Student: The target is an N-acetyltransferase from Lactobacillaceae: MLFKYKNDYEKIAMGFLSFIPDLKEVSHVQSELAFYNQDDQHVLYLWQNDEGDFAGVVGVEIGTDFILVRHMSLSPAERTDTNLFRILNELAALYPDNRVMGSLDTAPLIAKWEQQQTKEMD

The starting binder is a nanobody: EVQLLESGGGLVQPGGSLRLSCAASGFSFSEYFMSWVRQAPGKGPEWVSGINGRLDITYYARSVKGRFTISRDNSKNTLYLQMNSLRAEDTAVYYCARLSEEDTGYSTEPKFDYRGQGTLVTVSS

Predicted starting complex, target first:
């Protein structure tokens, strides 16, 4: 289940973001969190697993007709295709009129997810 | 040269406790996410626990959460794993491992670029 980031979750969100290669430095993570707090077009979500634990983050940019997945990061124990696709399905359900898109770094994940959706519809 | 040296393994009865240590050298220990990975006989590697370098945020596999505690001492370049309430299924060689800077944050196979020779933990009555 996706929850909008709040400052109460800062340390947890920093931990997940710091797995991403460009965000390993604390100052870079802090800047990215500030970026997600600037406006309503850039949203960071925490992902809660079925055990009630926050197990990842998803950072998005909301456009007129798209949702750009800027960041995806999960606890190492939770990095499965099942969980990744579940997160993307939950994101798509939050924005039913927008197409989910990948950045350069997340495009392979989005492409894999889209292929799986096509197979499941057949 | 990156070196990771595990110690503290041994034979313990079910319900018992062990504390593992990993001495690290040859790199800036405090900058890396460090993990414990275990491999039971005839099985593939299983990620057990990890700890963020500068933020000291801890992560656990569901199978060990509540029983194991990971910690680090950056002044001593040492990683620890406190294992309580041990079970027969915890029997494995335990490795100290460094997460690669090539990790994406979502890759289904986290990349560890260095690990030690391991320390054997046997849980048996």

Where do they meet?

Tutor: The binder's CDR2 lies along the target's helix from K11 to F19, while CDR3 reaches target M72 to T80 and D105 to L109. Numbering is sequential along each chain, not an antibody scheme. Nothing here is measured: the structures are predicted, and each effect on binding is a computed judgment of the interface.

Student: The first trial changes the binder's F to I at position 33 and Y to R at position 106. What happens?

Tutor: Predicted binding is weaker, so the start remains the reference, the best design so far. In CDR1, I33 still rests against target F19. In CDR3, R106 keeps the hydrogen bond to the target's D105 backbone but loses tyrosine's packing against M72 and L109. That loss is a plausible cause, though either substitution could contribute.

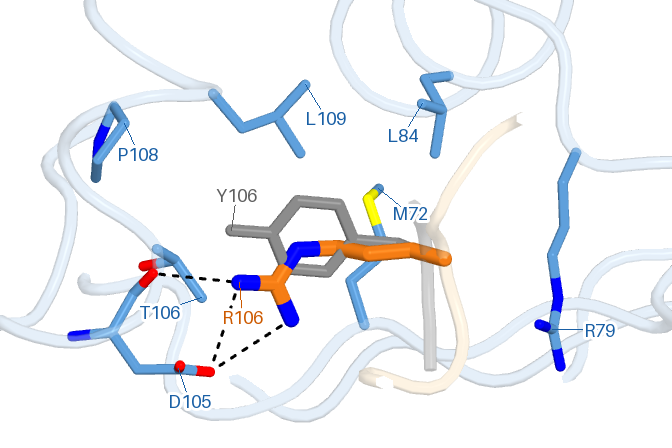
Y to R at position 106, old side chain gray and new orange, with target residues including M72, D105 and L109 in blue. These views use one predicted model apiece and draw its polar contacts as dashes; only those that persist from model to model count as bonds in the text.

Student: What about R to N at position 54?

Tutor: Predicted binding is about the same, and the reference stays. In CDR2, arginine lies against target V26, whereas asparagine only grazes K24 and V26, suggesting that arginine contributes little.

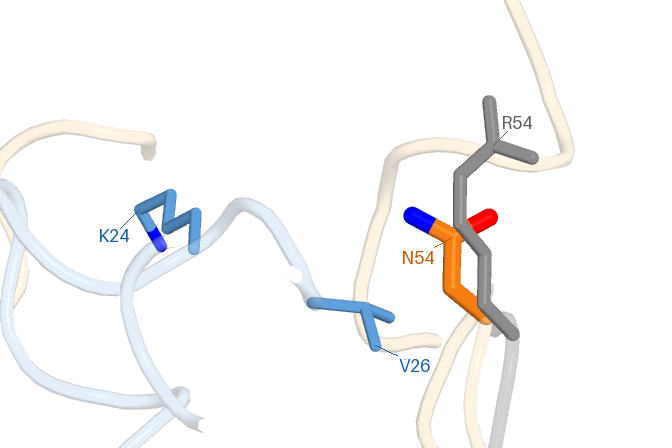
R to N at position 54, with target K24 and V26.

Student: And D to M at position 103 with G to S at position 105?

Tutor: This is expected to be a much weaker binder. In the reference, D103 forms a salt bridge with target R79, and the G105 backbone hydrogen-bonds to target S73, L74 and R79. The variant cannot be placed reliably, so its contacts are unknown, as is each substitution's share.

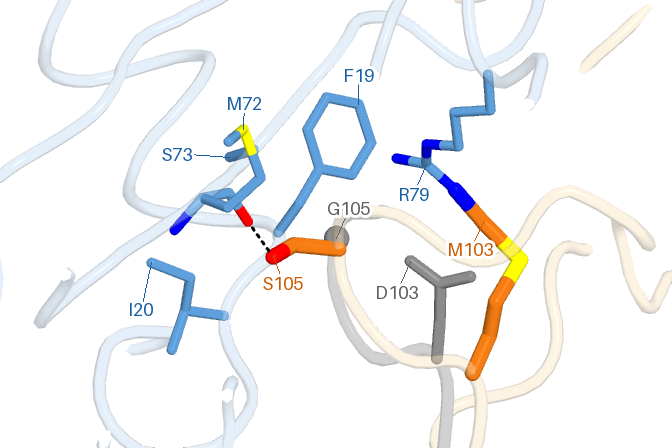
D to M at position 103 and G to S at position 105, with target M72, S73 and R79.

Student: What does G to N at position 105 do alone?

Tutor: It makes predicted binding much weaker, again with no trustworthy placement. Glycine lacks a side chain and adopts backbone angles that other residues resist, which probably lets CDR3 fit closely against the target's strand.

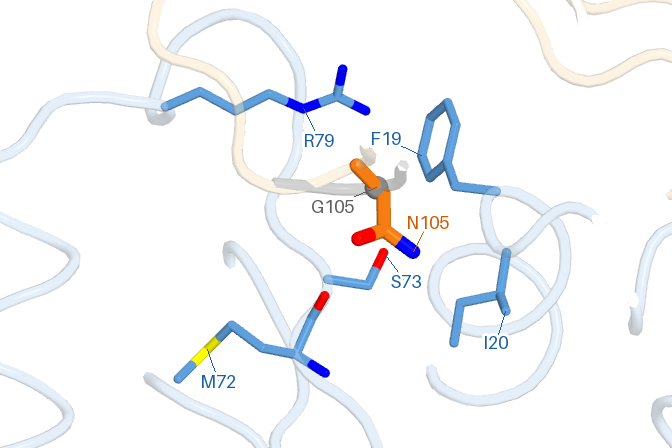
G to N at position 105, with target M72, S73 and R79.

Student: How about Y to V at position 59 with Y to N at position 106?

Tutor: The pair gives weaker predicted binding. V59 still touches target F19 but loses F16 and the hydrogen bond to the G15 backbone. N106 stays against target M72 and L109, bonding to the backbone of M72 instead of D105. Elsewhere, binder E101 gains a salt bridge to target K24, while binder N52 and T108 lose target S18 and R79, respectively. No single cause stands out.

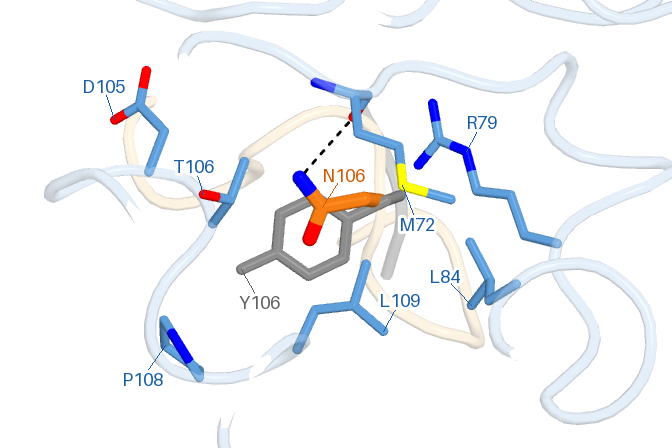
Y to N at position 106, with target M72, D105 and L109.

Student: Next is F to M at position 33 with D to F at position 103.

Tutor: Predicted binding is much weaker. M33 keeps target F19, and binder Y106 gains target L84, but F103 merely leans on target R79 where aspartate pairs with its charge. The missing salt bridge is the likely cost, although this trial doesn't isolate it.

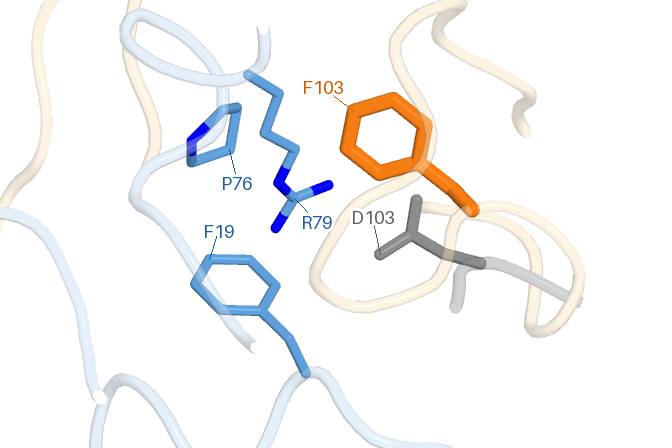
D to F at position 103, with target F19, P76 and R79.

Student: What about R to F at position 54?

Tutor: This is expected to be a stronger binder, and it becomes the reference. Phenylalanine keeps the contact with target V26 and adds S18. A flat, nonpolar ring may suit this patch better than a flexible, charged chain.

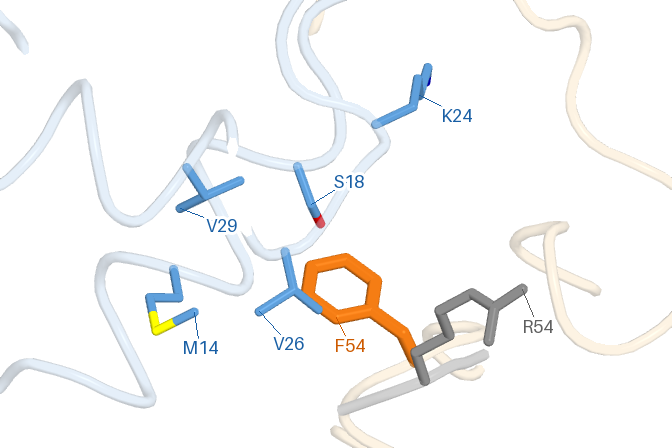
R to F at position 54, with target S18 and V26.

Student: And T to M at position 104?

Tutor: Predicted binding is weaker, so threonine stays. It only skims target F19, I20, P21 and M72, whereas methionine presses against target P21 and D105, and binder Y59 gains target P76. The added contacts don't explain the result; perhaps extra bulk strains the loop.

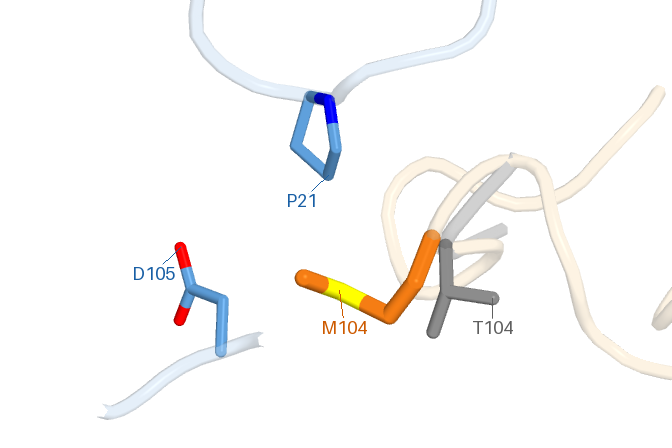
T to M at position 104, with target P21 and D105.

Student: What comes of F to L at position 29 with P to L at position 110?

Tutor: Predicted binding is much stronger, and both substitutions join F54 in the reference. Position 29 in CDR1 has no lasting target contact either way. In CDR3, proline touches target P76, while leucine reaches both P76 and R79. That wider packing may explain the gain, but an indirect effect of L29 remains possible.

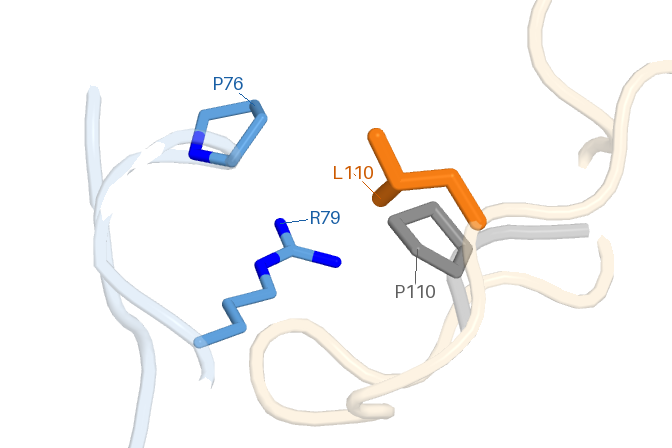
P to L at position 110, with target P76 and R79.

Student: How does D to W at position 103 fare?

Tutor: It is expected to be a much weaker binder. Tryptophan settles against target P76 and forfeits the R79 salt bridge. A new backbone hydrogen bond from binder T104 to target R79 apparently cannot replace the charge pair.

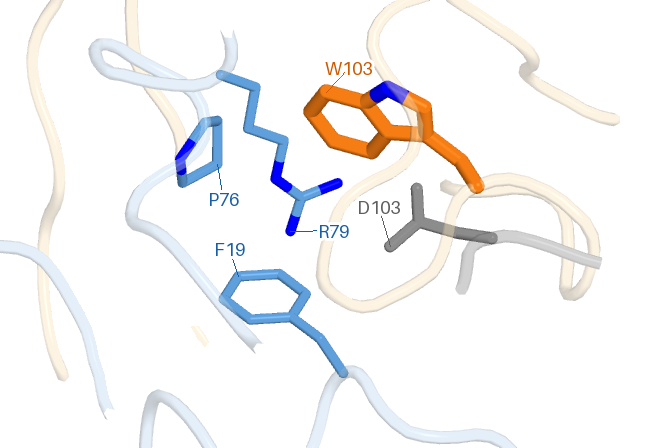
D to W at position 103, with target F19, P76 and R79.

Student: And Y to E at position 59?

Tutor: Here predicted binding is weaker. Glutamate hydrogen-bonds to target S75 and touches P76, giving up tyrosine's contacts with G15, F16 and F19. That aromatic stretch of helix seems to prefer a ring with a hydroxyl.

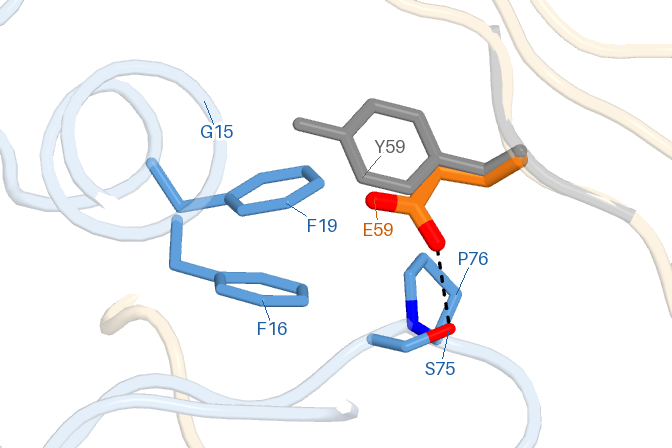
Y to E at position 59, with target G15, F16, F19, S75 and P76.

Student: What about N to S at position 52?

Tutor: Predicted binding is essentially unchanged, and the reference keeps asparagine. Serine loses the hydrogen bond to target S18 and finds no consistent partner, so that bond appears dispensable.

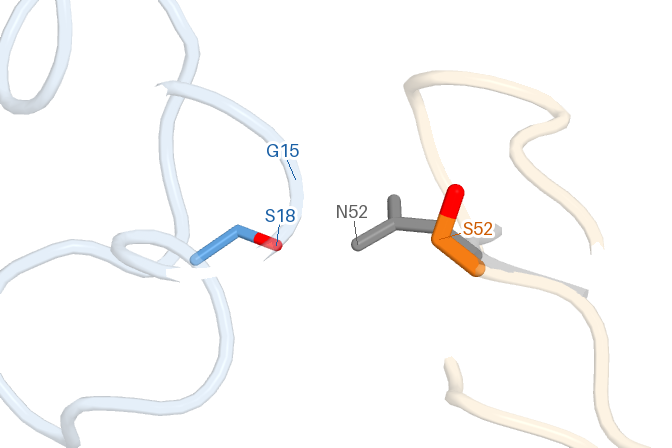
N to S at position 52, with target G15 and S18.

Student: What does L to Q at position 110 do?

Tutor: It leaves predicted binding much weaker. Glutamine still touches target P76 and adds a hydrogen bond to its backbone, but loses the packing against R79. Nonpolar contact seems worth more here than an extra polar bond.

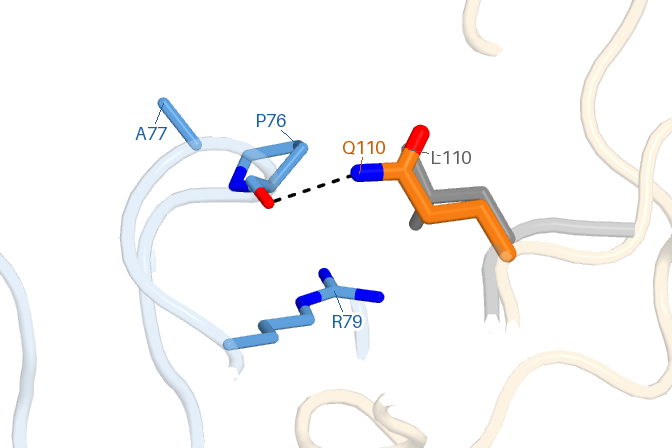
L to Q at position 110, with target P76, A77 and R79.

Student: And N to Y at position 52 with T to L at position 104?

Tutor: A much weaker binder is expected. Y52 bonds to the target's S18 backbone and lies against S18 and F19, while L104 replaces threonine's light touch with packing on target P21 and D105. The resemblance to methionine suggests that bulk at 104 is costly, but tyrosine may share the blame.

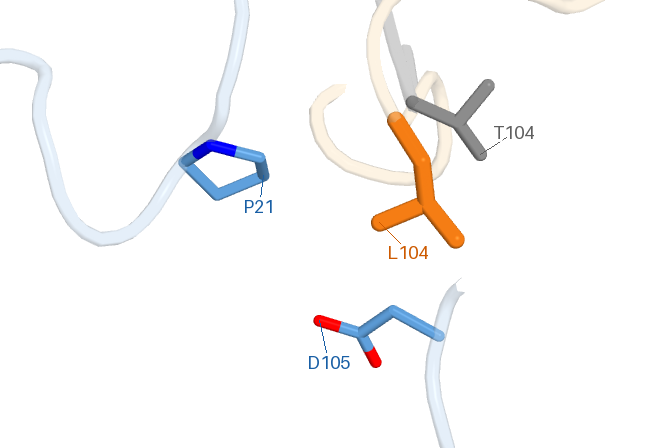
T to L at position 104, with target P21 and D105.

Student: How about T to S at position 104?

Tutor: Predicted binding holds about level, and threonine stays. Serine skims the same target residues, F19, I20, P21 and M72, consistent with a position that suits small side chains.

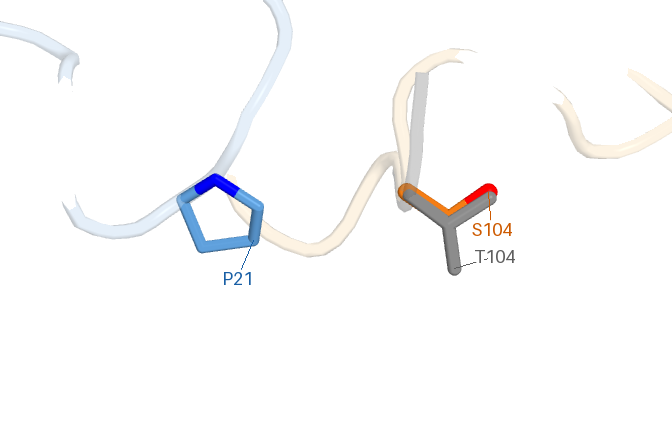
T to S at position 104, with target P21.

Student: And F to Y at position 54?

Tutor: Little changes in predicted binding, so phenylalanine stays. In the current reference, F54 only brushes target S18, K24, E25 and V26, while tyrosine rests on V26. Either ring seems acceptable, and such light contacts leave phenylalanine's earlier gain only partly explained.

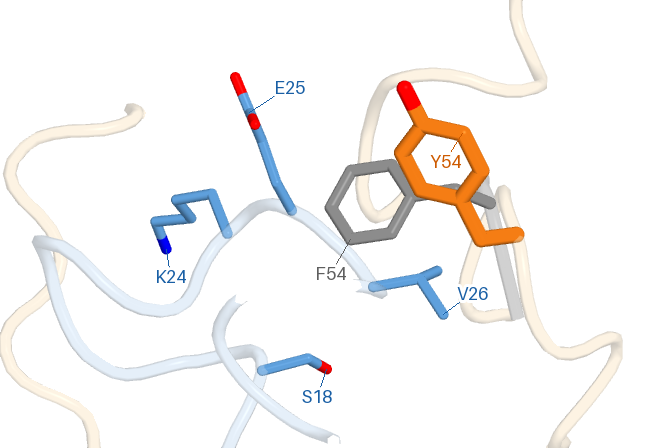
F to Y at position 54, with target S18, K24, E25 and V26.

Student: Which design is best overall?

Tutor: The reference from the ninth trial, carrying F to L at position 29, R to F at position 54 and P to L at position 110. Its interface is confidently modelled, and it is expected to be a much stronger binder than the start: EVQLLESGGGLVQPGGSLRLSCAASGFSLSEYFMSWVRQAPGKGPEWVSGINGFLDITYYARSVKGRFTISRDNSKNTLYLQMNSLRAEDTAVYYCARLSEEDTGYSTELKFDYRGQGTLVTVSS

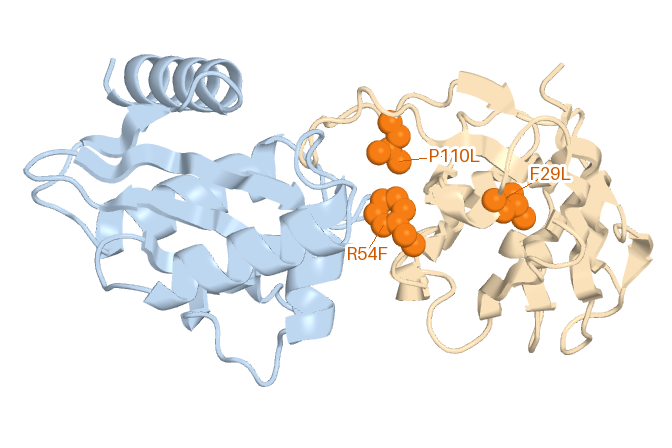
The final complex, target pale blue and binder pale orange, with side chains that differ from the start as orange spheres.

Student: So what does this target want from a binder?

Tutor: In CDR3, the predictions favor aspartate at 103 to pair with target R79, glycine at 105 against the strand, and nonpolar leucine at 110 over target P76 and R79. They also favor tyrosine at 59 against the helix and an aromatic ring at 54. Binder F33 and Y106 look worth keeping, though they change only in paired substitutions. The framework adds untested contacts: W47 on target P76 and A77, and salt bridges from R62 and K65 to the target's acidic loop residues. The predictions argue against hydrophobic replacements at 103, bulk at 104, a side chain at 105, and trading the packing at 59 or 110 for a new hydrogen bond.